Target, uncharacterized protein SCO5314 from Streptomyces coelicolor: MHHTLIVARMAPGAAPDIAKVFAESDSGELPHLVGVNRRSLFEFGDGVYLHLIESDEDPAPTIGRLTGHPEFRQVSERLEPYVSAYDPATWRGPKDAMARCFYRWERTPAG

Starting antibody Fv, with VH and VL each numbered sequentially: VH: QVQLVQSGAEVKKPGASVKVSCKASGYNFIMSVINWMRQAPGQGLEWMGWIWPLNAQTTYADKFQGRVTFTLDTSISTAYMELSRLRSDDTAVYYCARNRSFFRVLAYWGQGTLVTVSS VL: DVVMTQSPLSLPVTLGQPASISCRSSQSLVYDESDSLLHWYLQKPGQSPQLLIYLASNRQSGVPDRFSGSGSGTDFTLKISRVEAEDVGVYYCMQSLEEPYTFGQGTKLEIK

All structures and binding effects here are computed, not measured.

## Mutant 1

Q: How does VH W50->M/S101->K/F102->T with VL L55->Y compare with the start, the first incumbent?

A: It is predicted to be deleterious. In CDR-H3, K101 loses serine's hydrogen bonds to target E80, and T102 leaves target S76 and L79. M50 gives up target P88, while Y55 reaches target R92. The pose also shifts, so no single swap can be blamed.

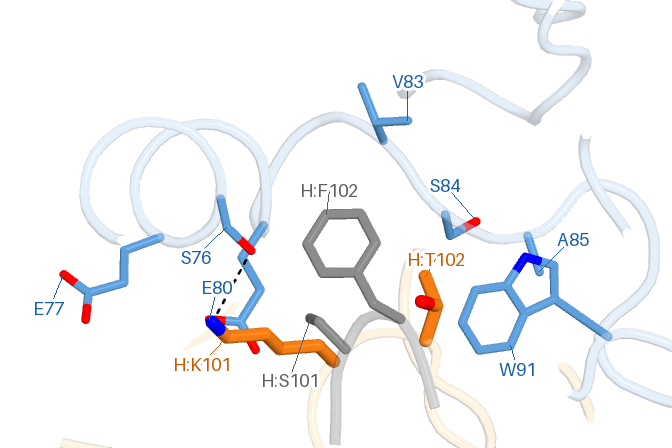
VH F102->T/S101->K near target S76, E80 and W91, with the old binder overlaid on the new pose (old side chains gray, new orange, target blue). Only one of the repeated predictions is pictured each time, with dashes for its possible hydrogen bonds; the discussion ignores those that don't recur across predictions.

## Mutant 2

Q: What follows from VH W52->Q/F103->Q with VL S34->Q/L97->E?

A: The set is computed to be unfavorable. Replacing the two VH rings removes their packing against target R9, T67, G93 and P94. Q34 keeps serine's partners, and a new salt bridge from E97 to target R92 does not rescue the combination.

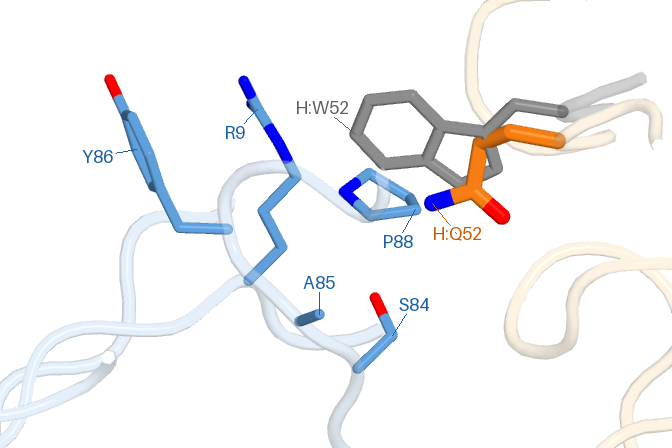
VH W52->Q beside target R9 and P88.

## Mutant 3

Q: How does VH N28->M/Y108->N fare?

A: It is predicted to be neutral. M28 in CDR-H1 settles against target A11 and P12, while N108 loses tyrosine's hydrogen bond to target E80. VH R100 gains a salt bridge to E80, which may compensate.

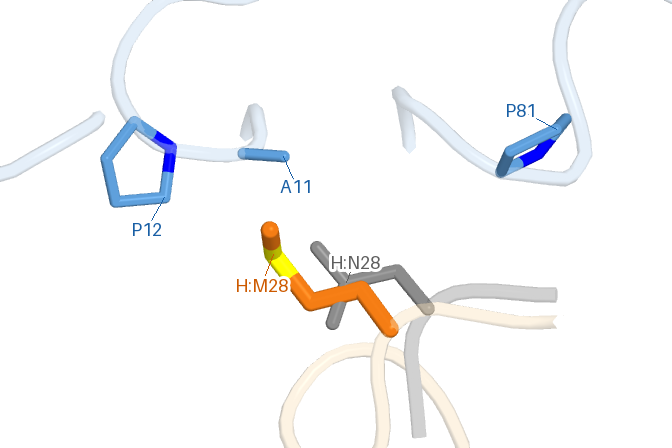
VH N28->M near target A11, P12 and P81.

## Mutant 4

Q: What about VH R104->D with VL L97->Q, in the two CDR3 loops?

A: Predicted binding is essentially unchanged. D104 turns a like-charge pairing with target R92 into a salt bridge and keeps the backbone hydrogen bond. Lost packing between VL 97 and R92, and between VH Y108 and target E80, may offset this.

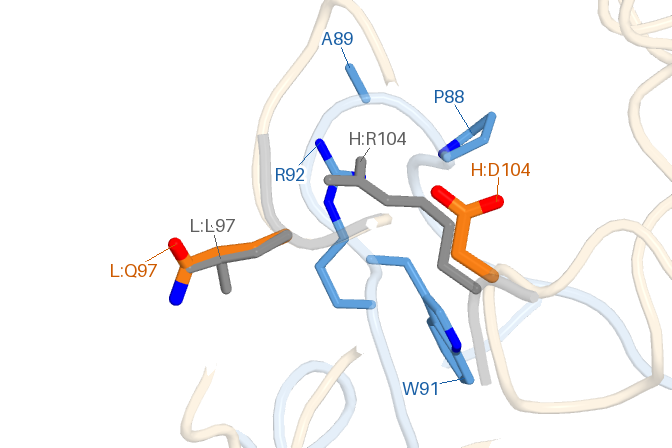
VH R104->D and VL L97->Q around target W91 and R92.

## Mutant 5

Q: What is the effect of VH M31->F/W52->Q/F102->L with VL D35->N?

A: The computed effect is neutral, so the start remains the incumbent. N35 in CDR-L1 hydrogen-bonds to target T67 and the G64 backbone. Against that, the VH swaps shed contacts with target V83, R9 and L79, respectively.

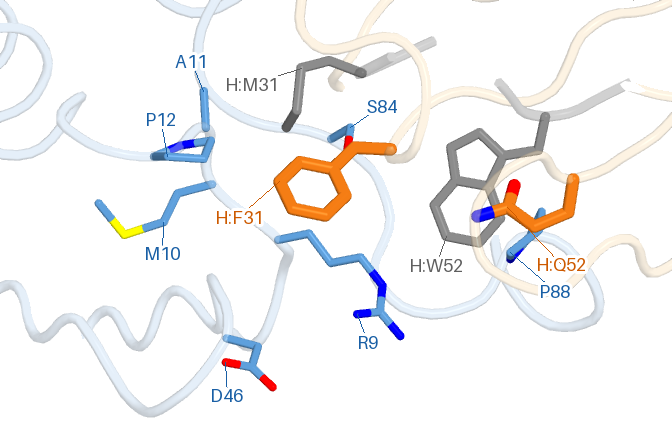
VH M31->F/W52->Q near target R9, A11 and P88.

## Mutant 6

Q: What does VH F103->S do in CDR-H3?

A: It is predicted to be beneficial and becomes the incumbent. Local contacts do not explain why: serine abandons the ring's packing on target T67, G93 and P94 and only grazes W91. Adjustments elsewhere may contribute, including new hydrogen bonds from VH N28 and Q57 to target P81 and D87.

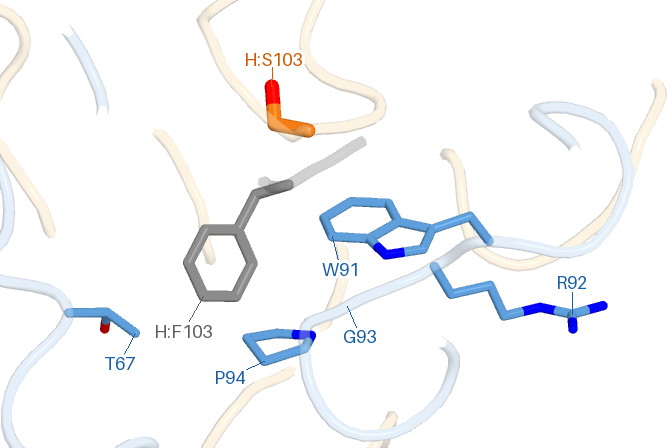
VH F103->S near target T67, W91 and P94.

## Mutant 7

Q: How does VH S101->A with VL D35->N compare?

A: The pair is predicted to stabilize the complex and is carried forward. A101 loses a hydrogen bond to target E80 but rests against S76 and E80. N35 again bonds to target G64 and T67, plausibly because an amide can donate hydrogen bonds where aspartate cannot. Neither swap is tested alone.

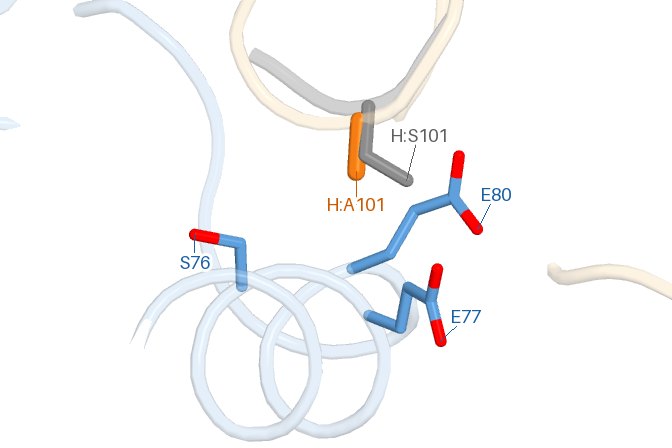
VH S101->A beside target S76, E77 and E80.

## Mutant 8

Q: What comes of VH M31->R/S32->Q/R100->L/S103->W?

A: It is computed to be slightly favorable, and all four swaps join the incumbent. W103 restores ring packing on target T67, G93 and P94, and L100 removes a positive charge near target R73. R31 hydrogen-bonds to target S84 but covers less surface than methionine, while Q32 remains peripheral. Their separate contributions are unknown.

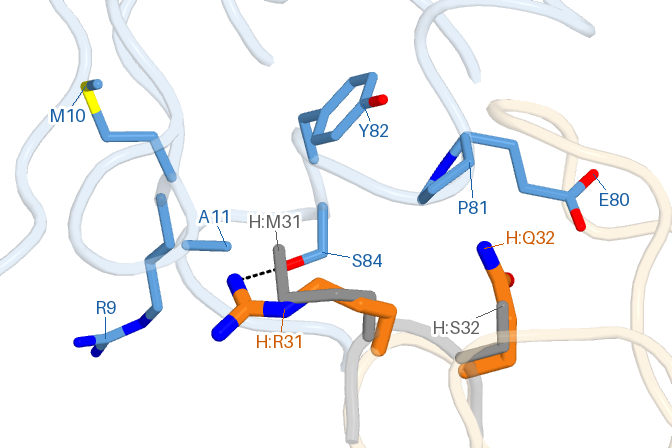
VH M31->R/S32->Q near target A11, E80 and S84.

## Mutant 9

Q: Where does VH W103->Y with VL L37->W stand?

A: It is predicted to be neutral and is not kept. Y103 holds target T67 and P94 but releases G93. W37 in CDR-L1 picks up that glycine and bonds to the target R92 backbone, suggesting an even trade.

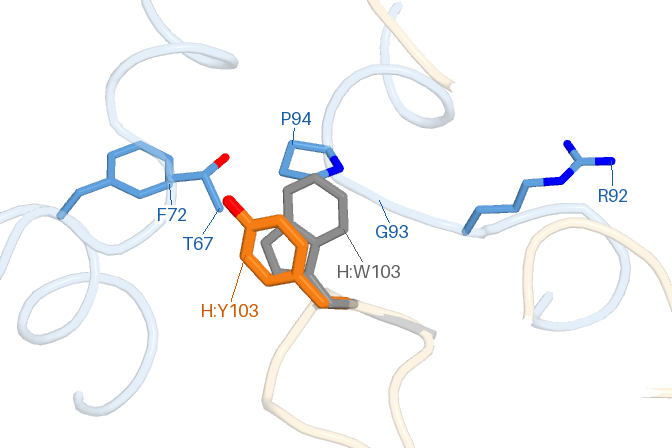
VH W103->Y near target T67, G93 and P94.

## Mutant 10

Q: What happens with VH W52->F/F102->L/R104->F and VL Y101->P?

A: They are predicted to destabilize the complex slightly. L102 reaches target F72 but loses packing on L79, V83 and W91, a nonpolar patch that may suit a ring better. F52 loses target R9, and the salt bridge from VL E98 to target R92 disappears. VL 101 has no lasting contact in either form.

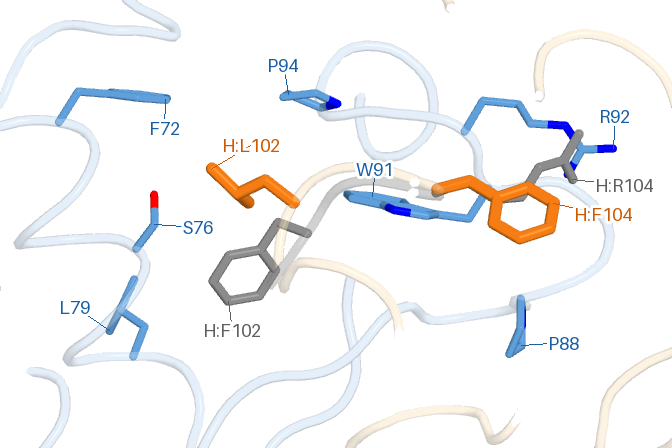
VH F102->L/R104->F near target L79, W91 and R92.

## Mutant 11

Q: How does VH W52->F perform alongside VL S34->V?

A: It is computed to be level with the incumbent. F52 exchanges target R9 for S84, and V34 adds target G64. VL E98 again loses its salt bridge to target R92, so that bridge seems dispensable here.

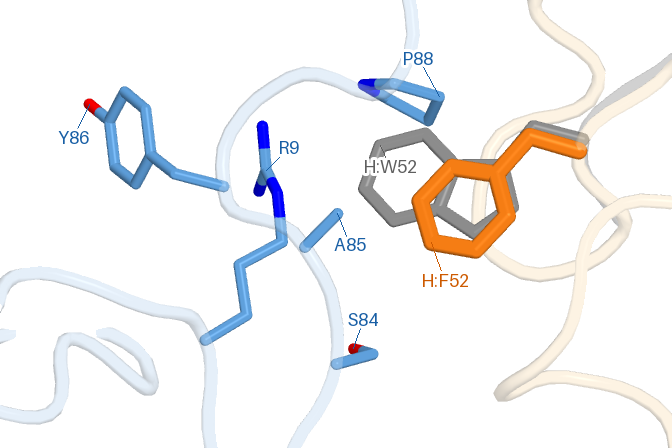
VH W52->F near target R9, S84 and P88.

## Mutant 12

Q: What does VL S34->W do in CDR-L1?

A: The swap is predicted to be neutral. Tryptophan keeps target R65, spreads over P61 and G64, and bonds to the P61 backbone. This site apparently accepts bulk without rewarding it.

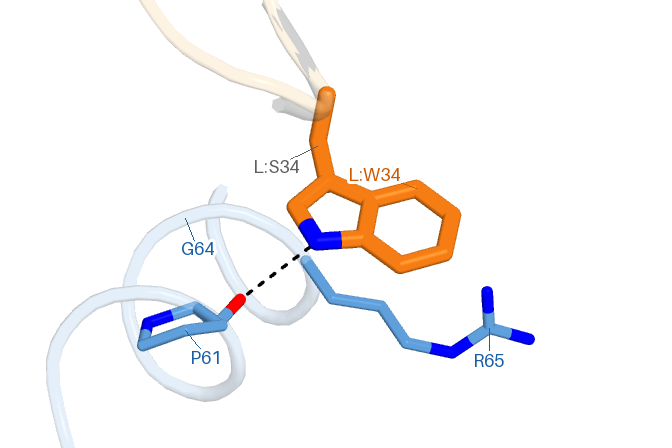
VL S34->W beside target P61, G64 and R65.

## Mutant 13

Q: What results from VH W103->Y with VL Y31->K/L97->D/E98->Y?

A: The combination is predicted to be deleterious. VL Y31 lay along target R92, G93, K95 and D96, hydrogen-bonding to the last three. Lysine forfeits this network and brings a positive charge near R92, probably the main cost. The R92 salt bridge passes from VL 98 to D97, and VH Y103 retains tryptophan's partners.

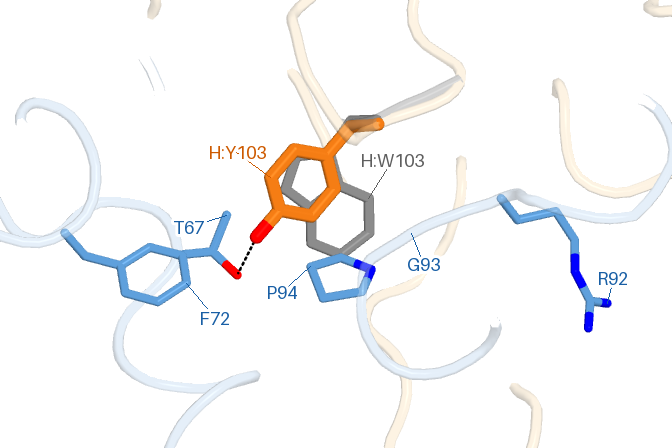
VH W103->Y among target T67, G93 and P94.

## Mutant 14

Q: How does VH W52->F behave alone?

A: Its computed effect is neutral. The smaller CDR-H2 ring keeps target P88 and lets go of R9, suggesting that this R9 contact adds little.

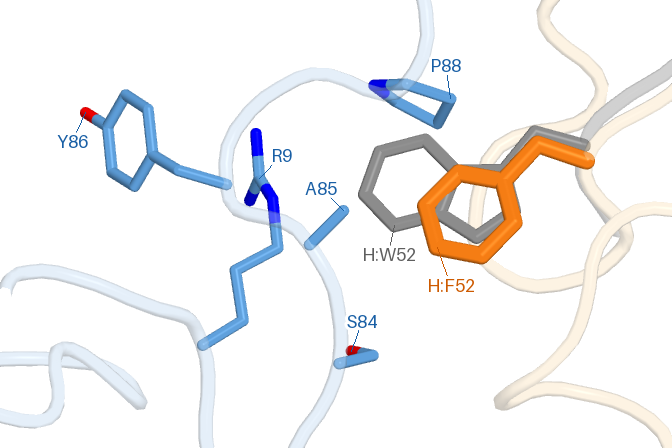
VH W52->F with target R9, Y86 and P88.

## Mutant 15

Q: What is expected of VH R31->W with VL Y31->D?

A: The pair is computed to be unfavorable. VH W31 packs more widely, adding target R9, M10 and P81, but VL D31 makes no sustained contact. As in mutant 13, losing the tyrosine network is the likely cause, though it is never tested alone.

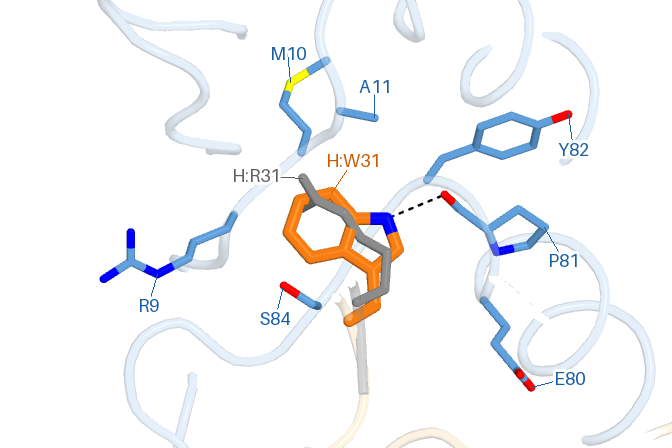
VH R31->W near target R9, P81 and S84.

## What the target wants

Mutant 8 is the best overall, with predicted binding far better than the start. It carries VH M31->R/S32->Q/R100->L/S101->A/F103->W and VL D35->N.

Its sequence: VH: QVQLVQSGAEVKKPGASVKVSCKASGYNFIRQVINWMRQAPGQGLEWMGWIWPLNAQTTYADKFQGRVTFTLDTSISTAYMELSRLRSDDTAVYYCARNLAFWRVLAYWGQGTLVTVSS VL: DVVMTQSPLSLPVTLGQPASISCRSSQSLVYDESNSLLHWYLQKPGQSPQLLIYLASNRQSGVPDRFSGSGSGTDFTLKISRVEAEDVGVYYCMQSLEEPYTFGQGTKLEIK

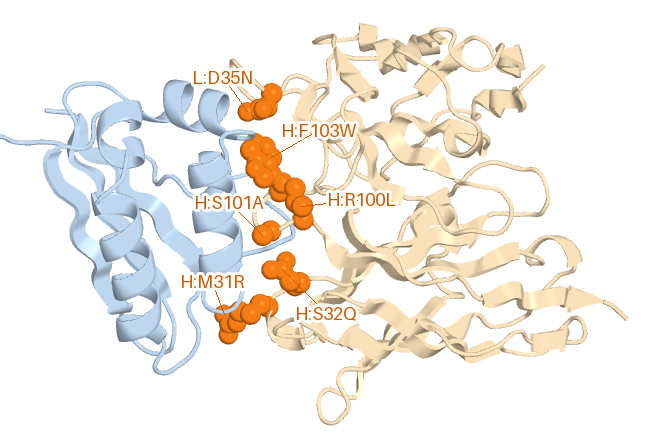
The final complex, with the target pale blue, the binder pale orange and side chains that differ from the start as orange spheres.

The predictions favor tyrosine at VL 31, packing and hydrogen-bonding along the target's R92 to D96 loop, and phenylalanine at VH 102 against target L79, V83 and W91. They also favor an amide at VL 35, facing target G64 and T67, together with a small alanine at VH 101. The best design keeps rings at VH 50 and 52 over target P88, and a salt bridge from VH R98 to target E80.

VH 103 follows no simple size rule: serine is favored over phenylalanine, yet tryptophan and tyrosine fit in later combinations. Extra bulk at VL 34 and new salt bridges to target R92 bring no predicted gain in the mutants tried. Above all, the predictions argue against a charged residue at VL 31 and against stripping several aromatic contacts at once without compensation.